Client: The target is a glutathione S-transferase from fabids, with this sequence: MAKGQKRLSSLGGNSAIGPENSEAQDLAPIFGPFFELTAGEEREKTIQAVLENLKILEEQGLGDKKFFGGETISLVDITHGWLPHWFEAIEEMVGVKVLEASTLPRLHAWVQNFKQVPVIKDNLPDYQKLLAHMTRLRKSRVPDQV

The starting design is a 65-residue minibinder: PSLYEREKARIEREIDEVPDEEKRKELKKKFKPLFELIERLKDGDEEKLIKAFRFLEPQLEFQIQ

Co-folded model of the target and the binder:
């Protein structure tokens, strides 16, 4: 019997985590479908799943804390470090804005605070170069469709 | 070696394979504070540690592309 091999497929280790720990909630099940979003019949379901998972992360993981670690960052903050630029680039590529102050005010504020942590700030990729890189990556994984 | 040391070494090997010497030096400078941050924040939870290092992989891939 194979043990410990119940991995969801797709992008690197982000598919290995179940949703039961809200601070470390695995977003891999929604990241792949959102990155690959098309105009098909699954579009609205995928968008709603993204929003629902981010609301859980905001409400149950972050709460009203400045960081997931409280007043200072923790390892959990690092595990969500793809939200600032990477997720924003996906939103732009697929034409859907989910992470906004109006819908996810606390998580949106967290993104701004996390980007200002000196080590993080110094290592954030240039957004336009990241967008170009991600666009090339998406094109290789998503068939040309309407 | 510890999980931290194995994950760090894995990233460092990718940096060491970058052919351009100036780029290698730049990457080592950029990633050193990230490694130090993760080391300070680790708390024995191996899953979180692996996920934190996975945050670094897309950054490295982007930087060497």
């Amino acid at each position: 019997m194979a043990k410990g091999q119940k991995r969801l497929s797709s992008l690197g280790g982000n598919s290995a985590i179940g949703p039961e720990n809200s601070e470390a909630q695995d977003l891999a099940p929604i990241f792949g479908p959102f990155f690959e979003l098309t105009a098909g019949e699954e579009r609205e379901k995928t968008i709603q799943a993204v929003l629902e998972n981010l609301k859980i992360l905001e409400e149950q993981g972050l709460g009203d804390k400045k960081f997931f670690g409280g007043e200072t960052i923790s390892l959990v903050d690092i595990t969500h470090g793809w939200l600032p630029h990477w997720f924003e680039a996906i939103e732009e590529m697929v034409g859907v804005k989910v992470l906004e102050a109006s819908t996810l005010p606390r998580l949106h504020a967290w993104v701004q605070n996390f980007k200002q942590v000196p080590v993080i700030k110094d290592n954030l990729p240039d957004y336009q170069k990241l967008l170009a890189h991600m666009t090339r990556l998406r094109k290789s994984r998503v068939p040309d469709q309407v | 070696p510890s999980l931290y040391e194995r994950e760090k070494a894995r990233i460092e090997r990718e940096i060491d394979e970058v052919p351009d010497e100036e780029k290698r030096k730049e990457l080592k400078k950029k990633f050193k504070p990230l490694f130090e941050l993760i080391e300070r924040l680790k708390d024995g939870d191996e899953e979180k540690l692996i996920k934190a290092f996975r945050f670094l992989e897309p950054q490295l891939e982007f930087q060497i592309q």

How does it sit?

Consultant: All structures and outcomes here are computed predictions, with no binding measured. On the binder's second helix, L34 lies against target V119 and N123, L37 against target I73, I78 and V119, and L41 against target I73, S74 and L75.

On its third helix, K48, L49 and A52 gather around target L75. Binder K51 rests on target T79 and hydrogen-bonds to the backbone of target A24, while binder F55 covers target I78 and G81. Further along, binder P58 and F62 meet target W86, and binder F62 and Q65 reach target H133.

Client: Would you expect the binder changes L49Q+P58D to destabilise the complex?

Consultant: Yes, it is predicted to be greatly destabilised. Binder Q49 only grazes target L75, where leucine packed, and binder D58 puts a charge against target L11 and W86. Polar groups probably suit these greasy surfaces poorly, though either change could be responsible.

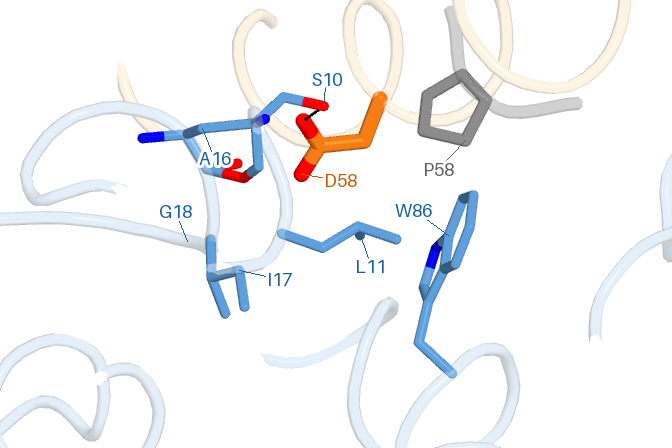
P58D near target L11 and W86, with the old side chain gray, the new one orange and target residues blue. The close-ups each come from a single predicted structure, whose polar contacts are dashed; a bond that most other predictions lack is treated as absent in the text.

Client: Should I expect K51F to leave binding intact, or alter it?

Consultant: Alter it, for the worse, in the prediction. Phenylalanine still lies on target T79 but cannot donate lysine's hydrogen bond to the backbone of target A24, which may explain the drop.

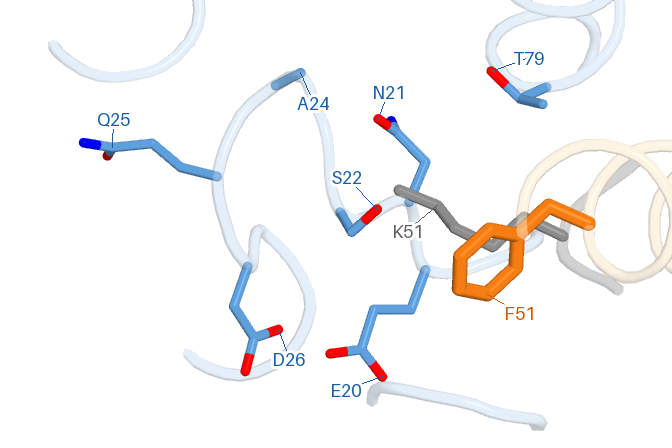
K51F beside target A24, Q25 and T79.

Client: Should R54H be avoided?

Consultant: Not necessarily; it is predicted to be neutral. Neither side chain holds a steady target contact. The binder shifts and its L49 leaves target L75 without evident cost. The starting design remains the current lead.

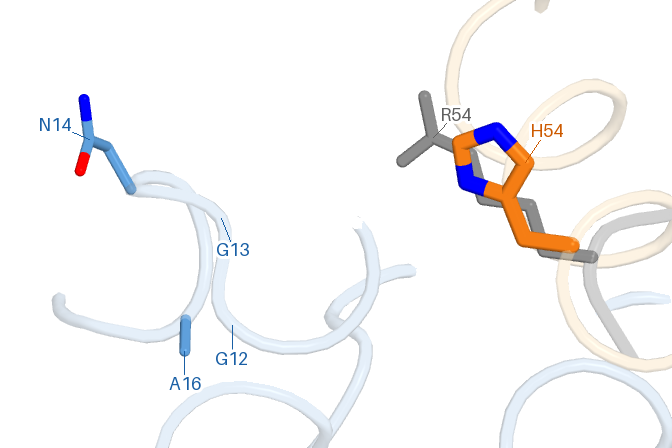
R54H near target G12, G13, N14 and A16.

Client: Sort Q63Y into one of three bins: predicted stronger binder, weaker binder, or no change.

Consultant: Stronger binder, as modelled. Glutamine has no steady partner, whereas tyrosine lies against target P125 and hydrogen-bonds to the backbone of target N123. A ring tipped with a hydroxyl seems well suited to this loop. The pose also adjusts, bringing binder F55 and Q59 onto target W86. This mutant becomes the current lead.

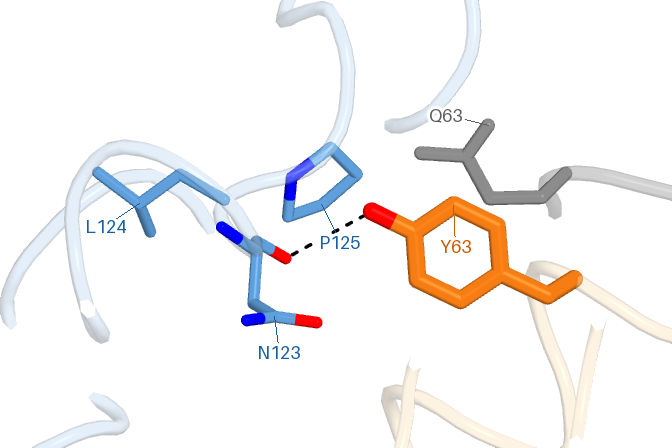
Q63Y beside target N123, L124 and P125.

Client: How should R54N+I64E rank against the current lead?

Consultant: Below it in predicted binding. Binder N54 loses arginine's faint touch on target N21 and S22, while binder E64 gains a salt bridge with target R7. The pose moves, but these contacts do not readily explain the decline.

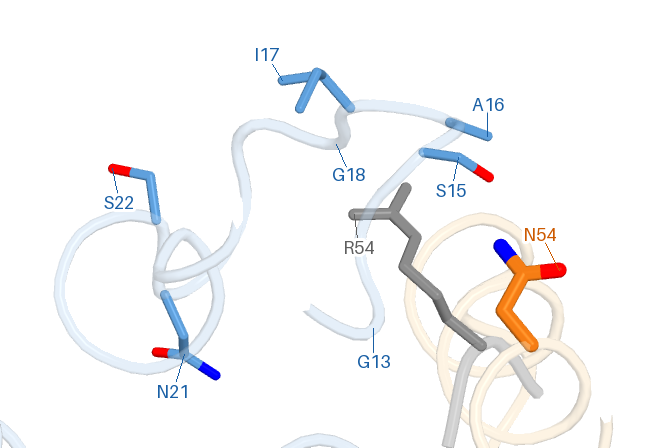
R54N near target S15, N21 and S22.

Client: Would you expect L37I to destabilise the complex?

Consultant: No, predicted stability stays about the same. Isoleucine is similarly hydrophobic and keeps the contacts with target I73 and V119. Binder A52 settles onto target L75, but the change is not carried forward.

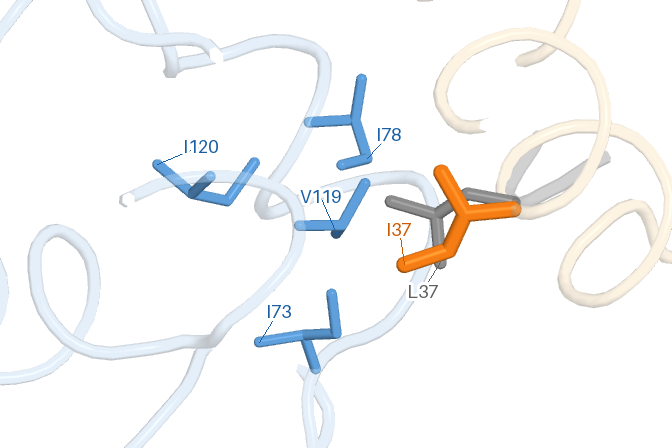
L37I among target I73, I78, V119 and I120.

Client: Should I expect K30L+E61W to leave binding intact?

Consultant: No, modelled binding worsens. Binder L30 lies more fully on target N123, and binder W61 keeps glutamate's contact with target H133. However, binder Y63 loses its hydrogen bond, and binder F55 and Q59 leave target W86 as binder F62 arrives. That rearrangement may be the cost.

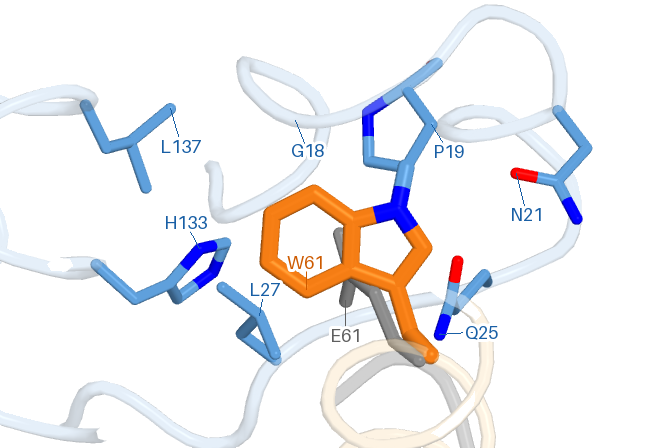
E61W near target H133 and L137, with the old binder laid onto the new pose.

Client: Should L34K be avoided?

Consultant: Yes, predicted binding drops. Lysine gains a hydrogen bond to target N123 but gives up leucine's packing on target V119. Despite some new contacts elsewhere, binder P58 and Q59 come off target W86. A hydrophobic residue here probably helps seat the binder.

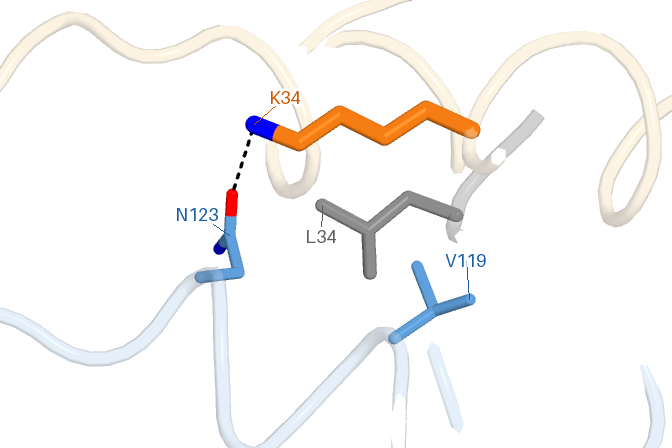
L34K beside target V119 and N123.

Client: Which bin does K51V+Y63M fall into?

Consultant: Weaker binder, by prediction. Binder V51 keeps target T79 but no longer reaches target E23 and A24. Binder M63 loses both the hydrogen bond and the packing that tyrosine supplies, and binder F55 and Q59 leave target W86. Either change could contribute.

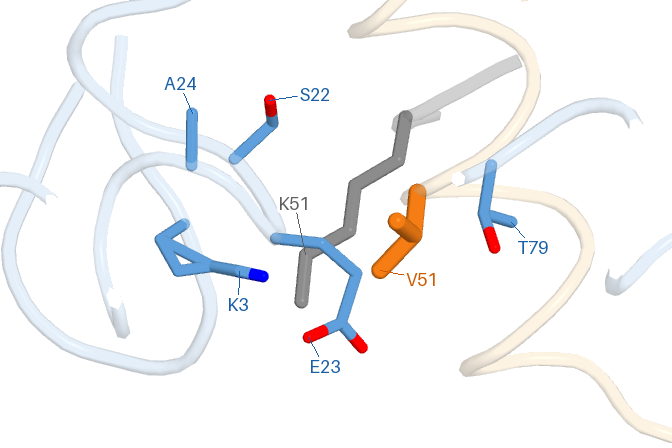
K51V near target E23, A24 and T79.

Client: How should E17R+K30N rank against the current lead?

Consultant: Below it in computed binding. Binder R17 loses a marginal contact with target K3, while binder N30 trades a light touch on target D122 and N123 for a backbone hydrogen bond to the latter. The contacts offer no clear cause.

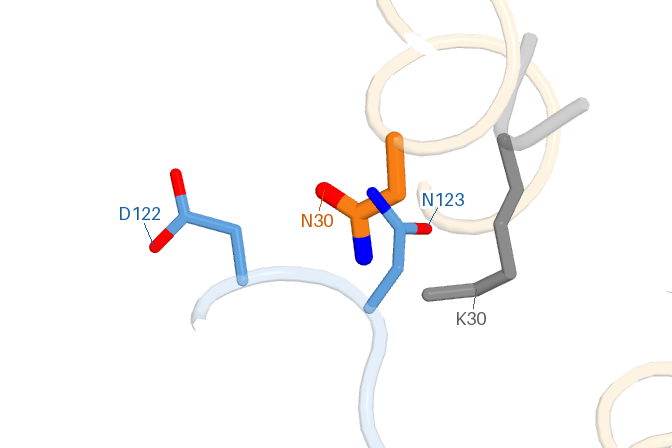
K30N beside target D122 and N123.

Client: Would you expect L37M+P58F to destabilise the complex?

Consultant: No, modelled stability is about level. Binder M37 keeps target I73 and swaps target V119 for I78. Binder F58 adds target L11 to proline's contacts with target W82 and W86. The extra packing brings no net gain, so the current lead still carries only Q63Y.

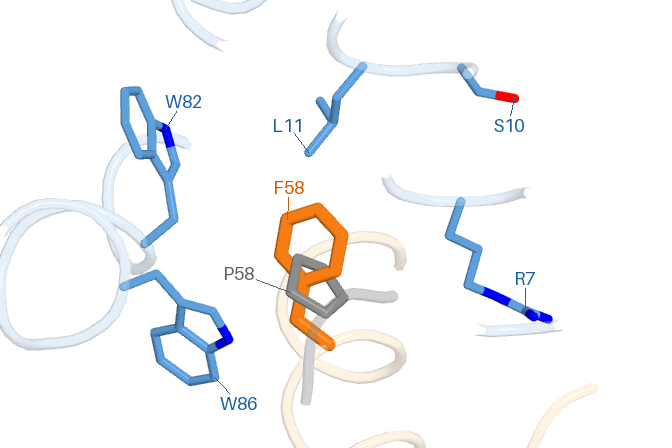
P58F among target L11, W82 and W86.

Client: Should I expect F55M to leave binding intact, or alter it?

Consultant: Alter it, for the better, in the prediction. Phenylalanine contacts target I78, G81 and W86; methionine contacts target L27, T79, G81 and W82. A flexible hydrophobic chain may follow this surface better than a rigid ring. Binder K30 also closes onto target N123. F55M joins Q63Y in the current lead.

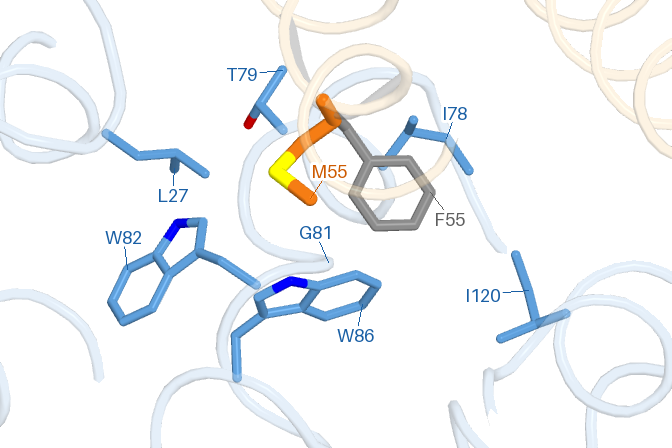
F55M among target L27, I78, T79, G81, W82 and W86.

Client: Should A52L+E61F be avoided?

Consultant: Yes, predicted binding falls sharply, and the binder can no longer be placed reliably. In the current lead, A52 sits against target I78 and E61 merely brushes target H133. Leucine may overcrowd alanine's space, but the pair does not isolate that effect.

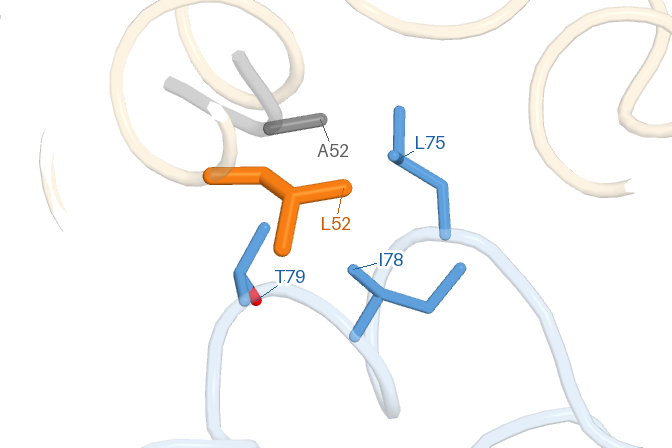
A52L near target L75, I78 and T79.

Client: Sort K30R+A52R: predicted stronger, weaker, or no change?

Consultant: Much weaker, as modelled, with no trustworthy pose to read new contacts from. Beforehand, binder K30 hydrogen-bonds to the backbone of target D122, and binder A52 touches target I78. Both mutants that enlarge A52 fare badly, which suggests limited room there.

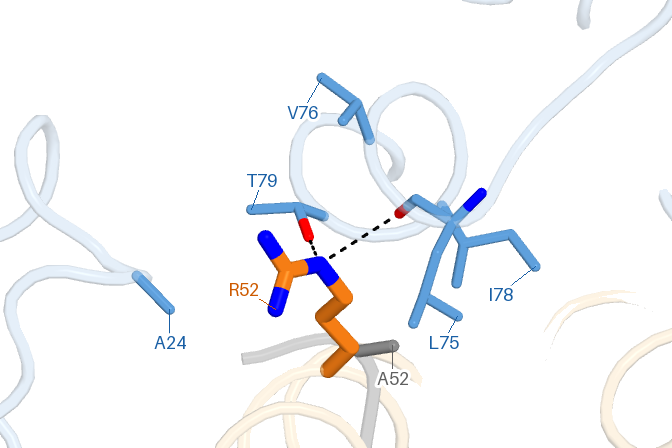
A52R near target L75, V76, I78 and T79.

Client: Where should Q59L+E61P rank against the current lead?

Consultant: Below it in expected binding. Binder L59 stays on target W86 but lacks glutamine's hydrogen bond to the backbone of target N123. Binder P61 has no steady partner, and binder Q65 leaves target H133. Proline may distort the helix end, although the two effects cannot be separated.

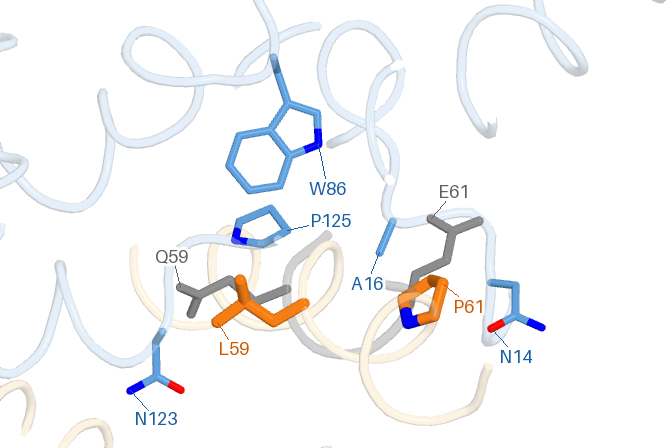
Q59L+E61P near target W86, N123 and P125, with the old binder laid onto the new pose.

Client: Would you expect I38V+F62V to destabilise the complex?

Consultant: Yes, it is predicted to be less stable. Binder position 38 still only skims target L75, and binder V62 keeps phenylalanine's partners, target P125, K129, L130 and H133. Binder K30 stops packing on target N123. Smaller side chains may fill the interface less fully.

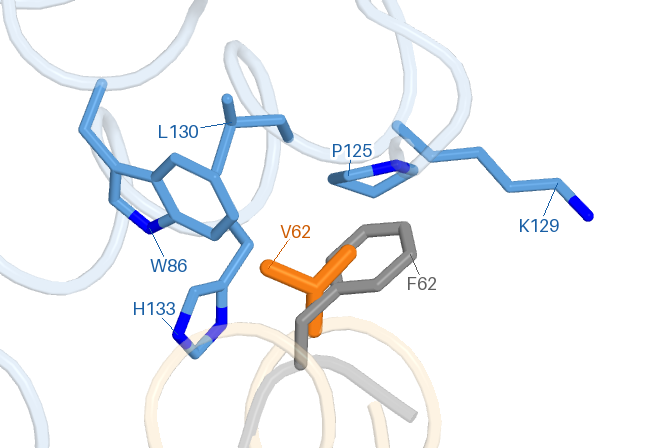
F62V among target P125, K129, L130 and H133.

Client: Should I expect K51R to leave binding intact, or alter it?

Consultant: Leave it intact, by prediction. Arginine stays on target T79 and hydrogen-bonds to the backbone of target A24 and Q25. One long, positive side chain apparently substitutes for another, and the current lead keeps lysine.

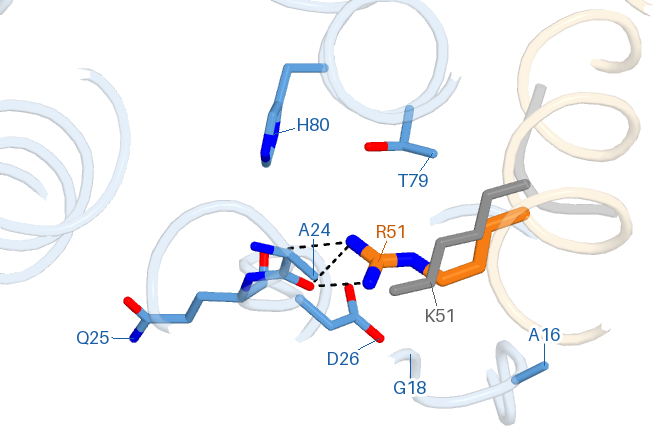
K51R beside target A24, Q25 and T79.

Client: Should P33M+K51N be avoided?

Consultant: Yes, computed binding drops steeply, leaving no dependable pose. In the current lead, P33 grazes target V119 and K51 lies on target Q25 and T79. Asparagine may be too short to replace lysine, or losing proline may reshape the second helix.

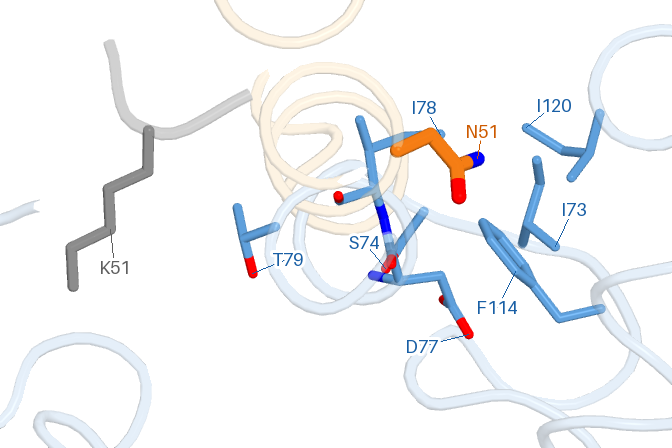
K51N near target D77, I78 and T79, with the mutant laid onto the earlier design's pose.

Client: Which bin does K30R+Q59I fall into?

Consultant: Stronger binder, as predicted. Binder R30 keeps the hydrogen bond to the backbone of target D122 and adds one to target N123. Binder I59 gives up glutamine's hydrogen bond but presents a wholly hydrophobic side chain to target W86. Binder M55 also reaches that tryptophan, and binder E61 hydrogen-bonds to target H133 as binder F62 leaves it. Neither change can be credited alone, and both are kept. Since R30 is tolerated here, A52R looks the likelier culprit in their earlier pairing.

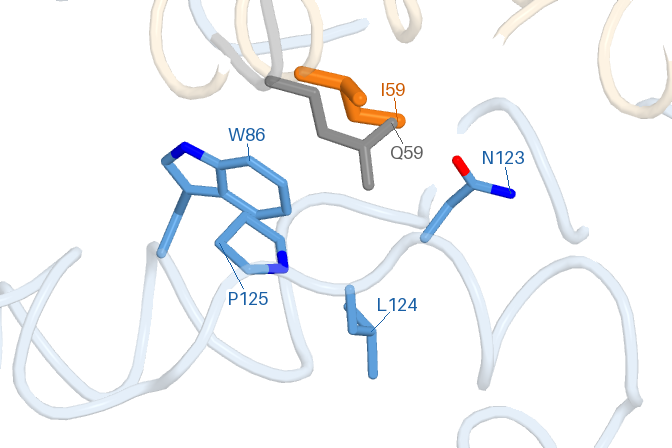
Q59I beside target W86, N123, L124 and P125.

Client: Which design is best overall?

Consultant: K30R+F55M+Q59I+Q63Y, which has a confidently modelled interface and is predicted to bind far better than the start. Its sequence is: PSLYEREKARIEREIDEVPDEEKRKELKKRFKPLFELIERLKDGDEEKLIKAFRMLEPILEFYIQ

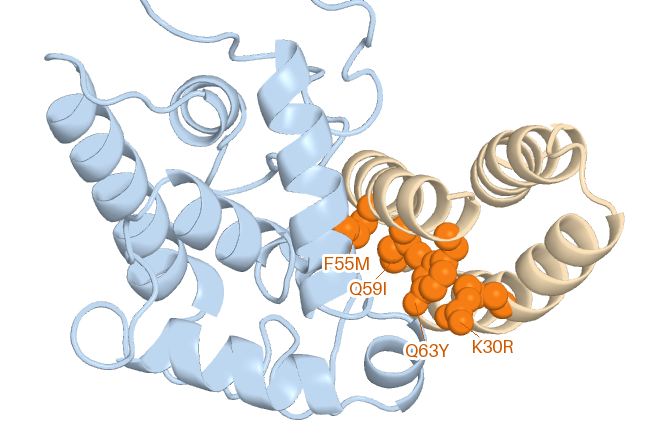
The final complex, with the target pale blue, the binder pale orange and the side chains of K30R+F55M+Q59I+Q63Y as orange spheres.

Client: What does this target want from a binder?

Consultant: The predictions favor hydrophobic side chains at binder positions 34, 37, 41 and 49, covering target I73, L75, I78 and V119, with a small alanine at binder position 52. Around target W82 and W86, they favor flexible methionine at binder position 55 and nonpolar neighbours at 58 and 59.

The target stretch from D122 to P125 appears to reward hydrogen bonds combined with packing, supplied by binder Y63, a bulky F62 and R30, whose benefit is seen only alongside I59. Binder position 51 does best with a long, positive donor, lysine or arginine.

The predictions argue against lysine at binder position 34 and phenylalanine at 51. Less certainly, because the evidence comes from paired changes, they disfavor bulk at 52, polar residues at 49 and 58, shorter side chains at 51 and 62, and proline at 61.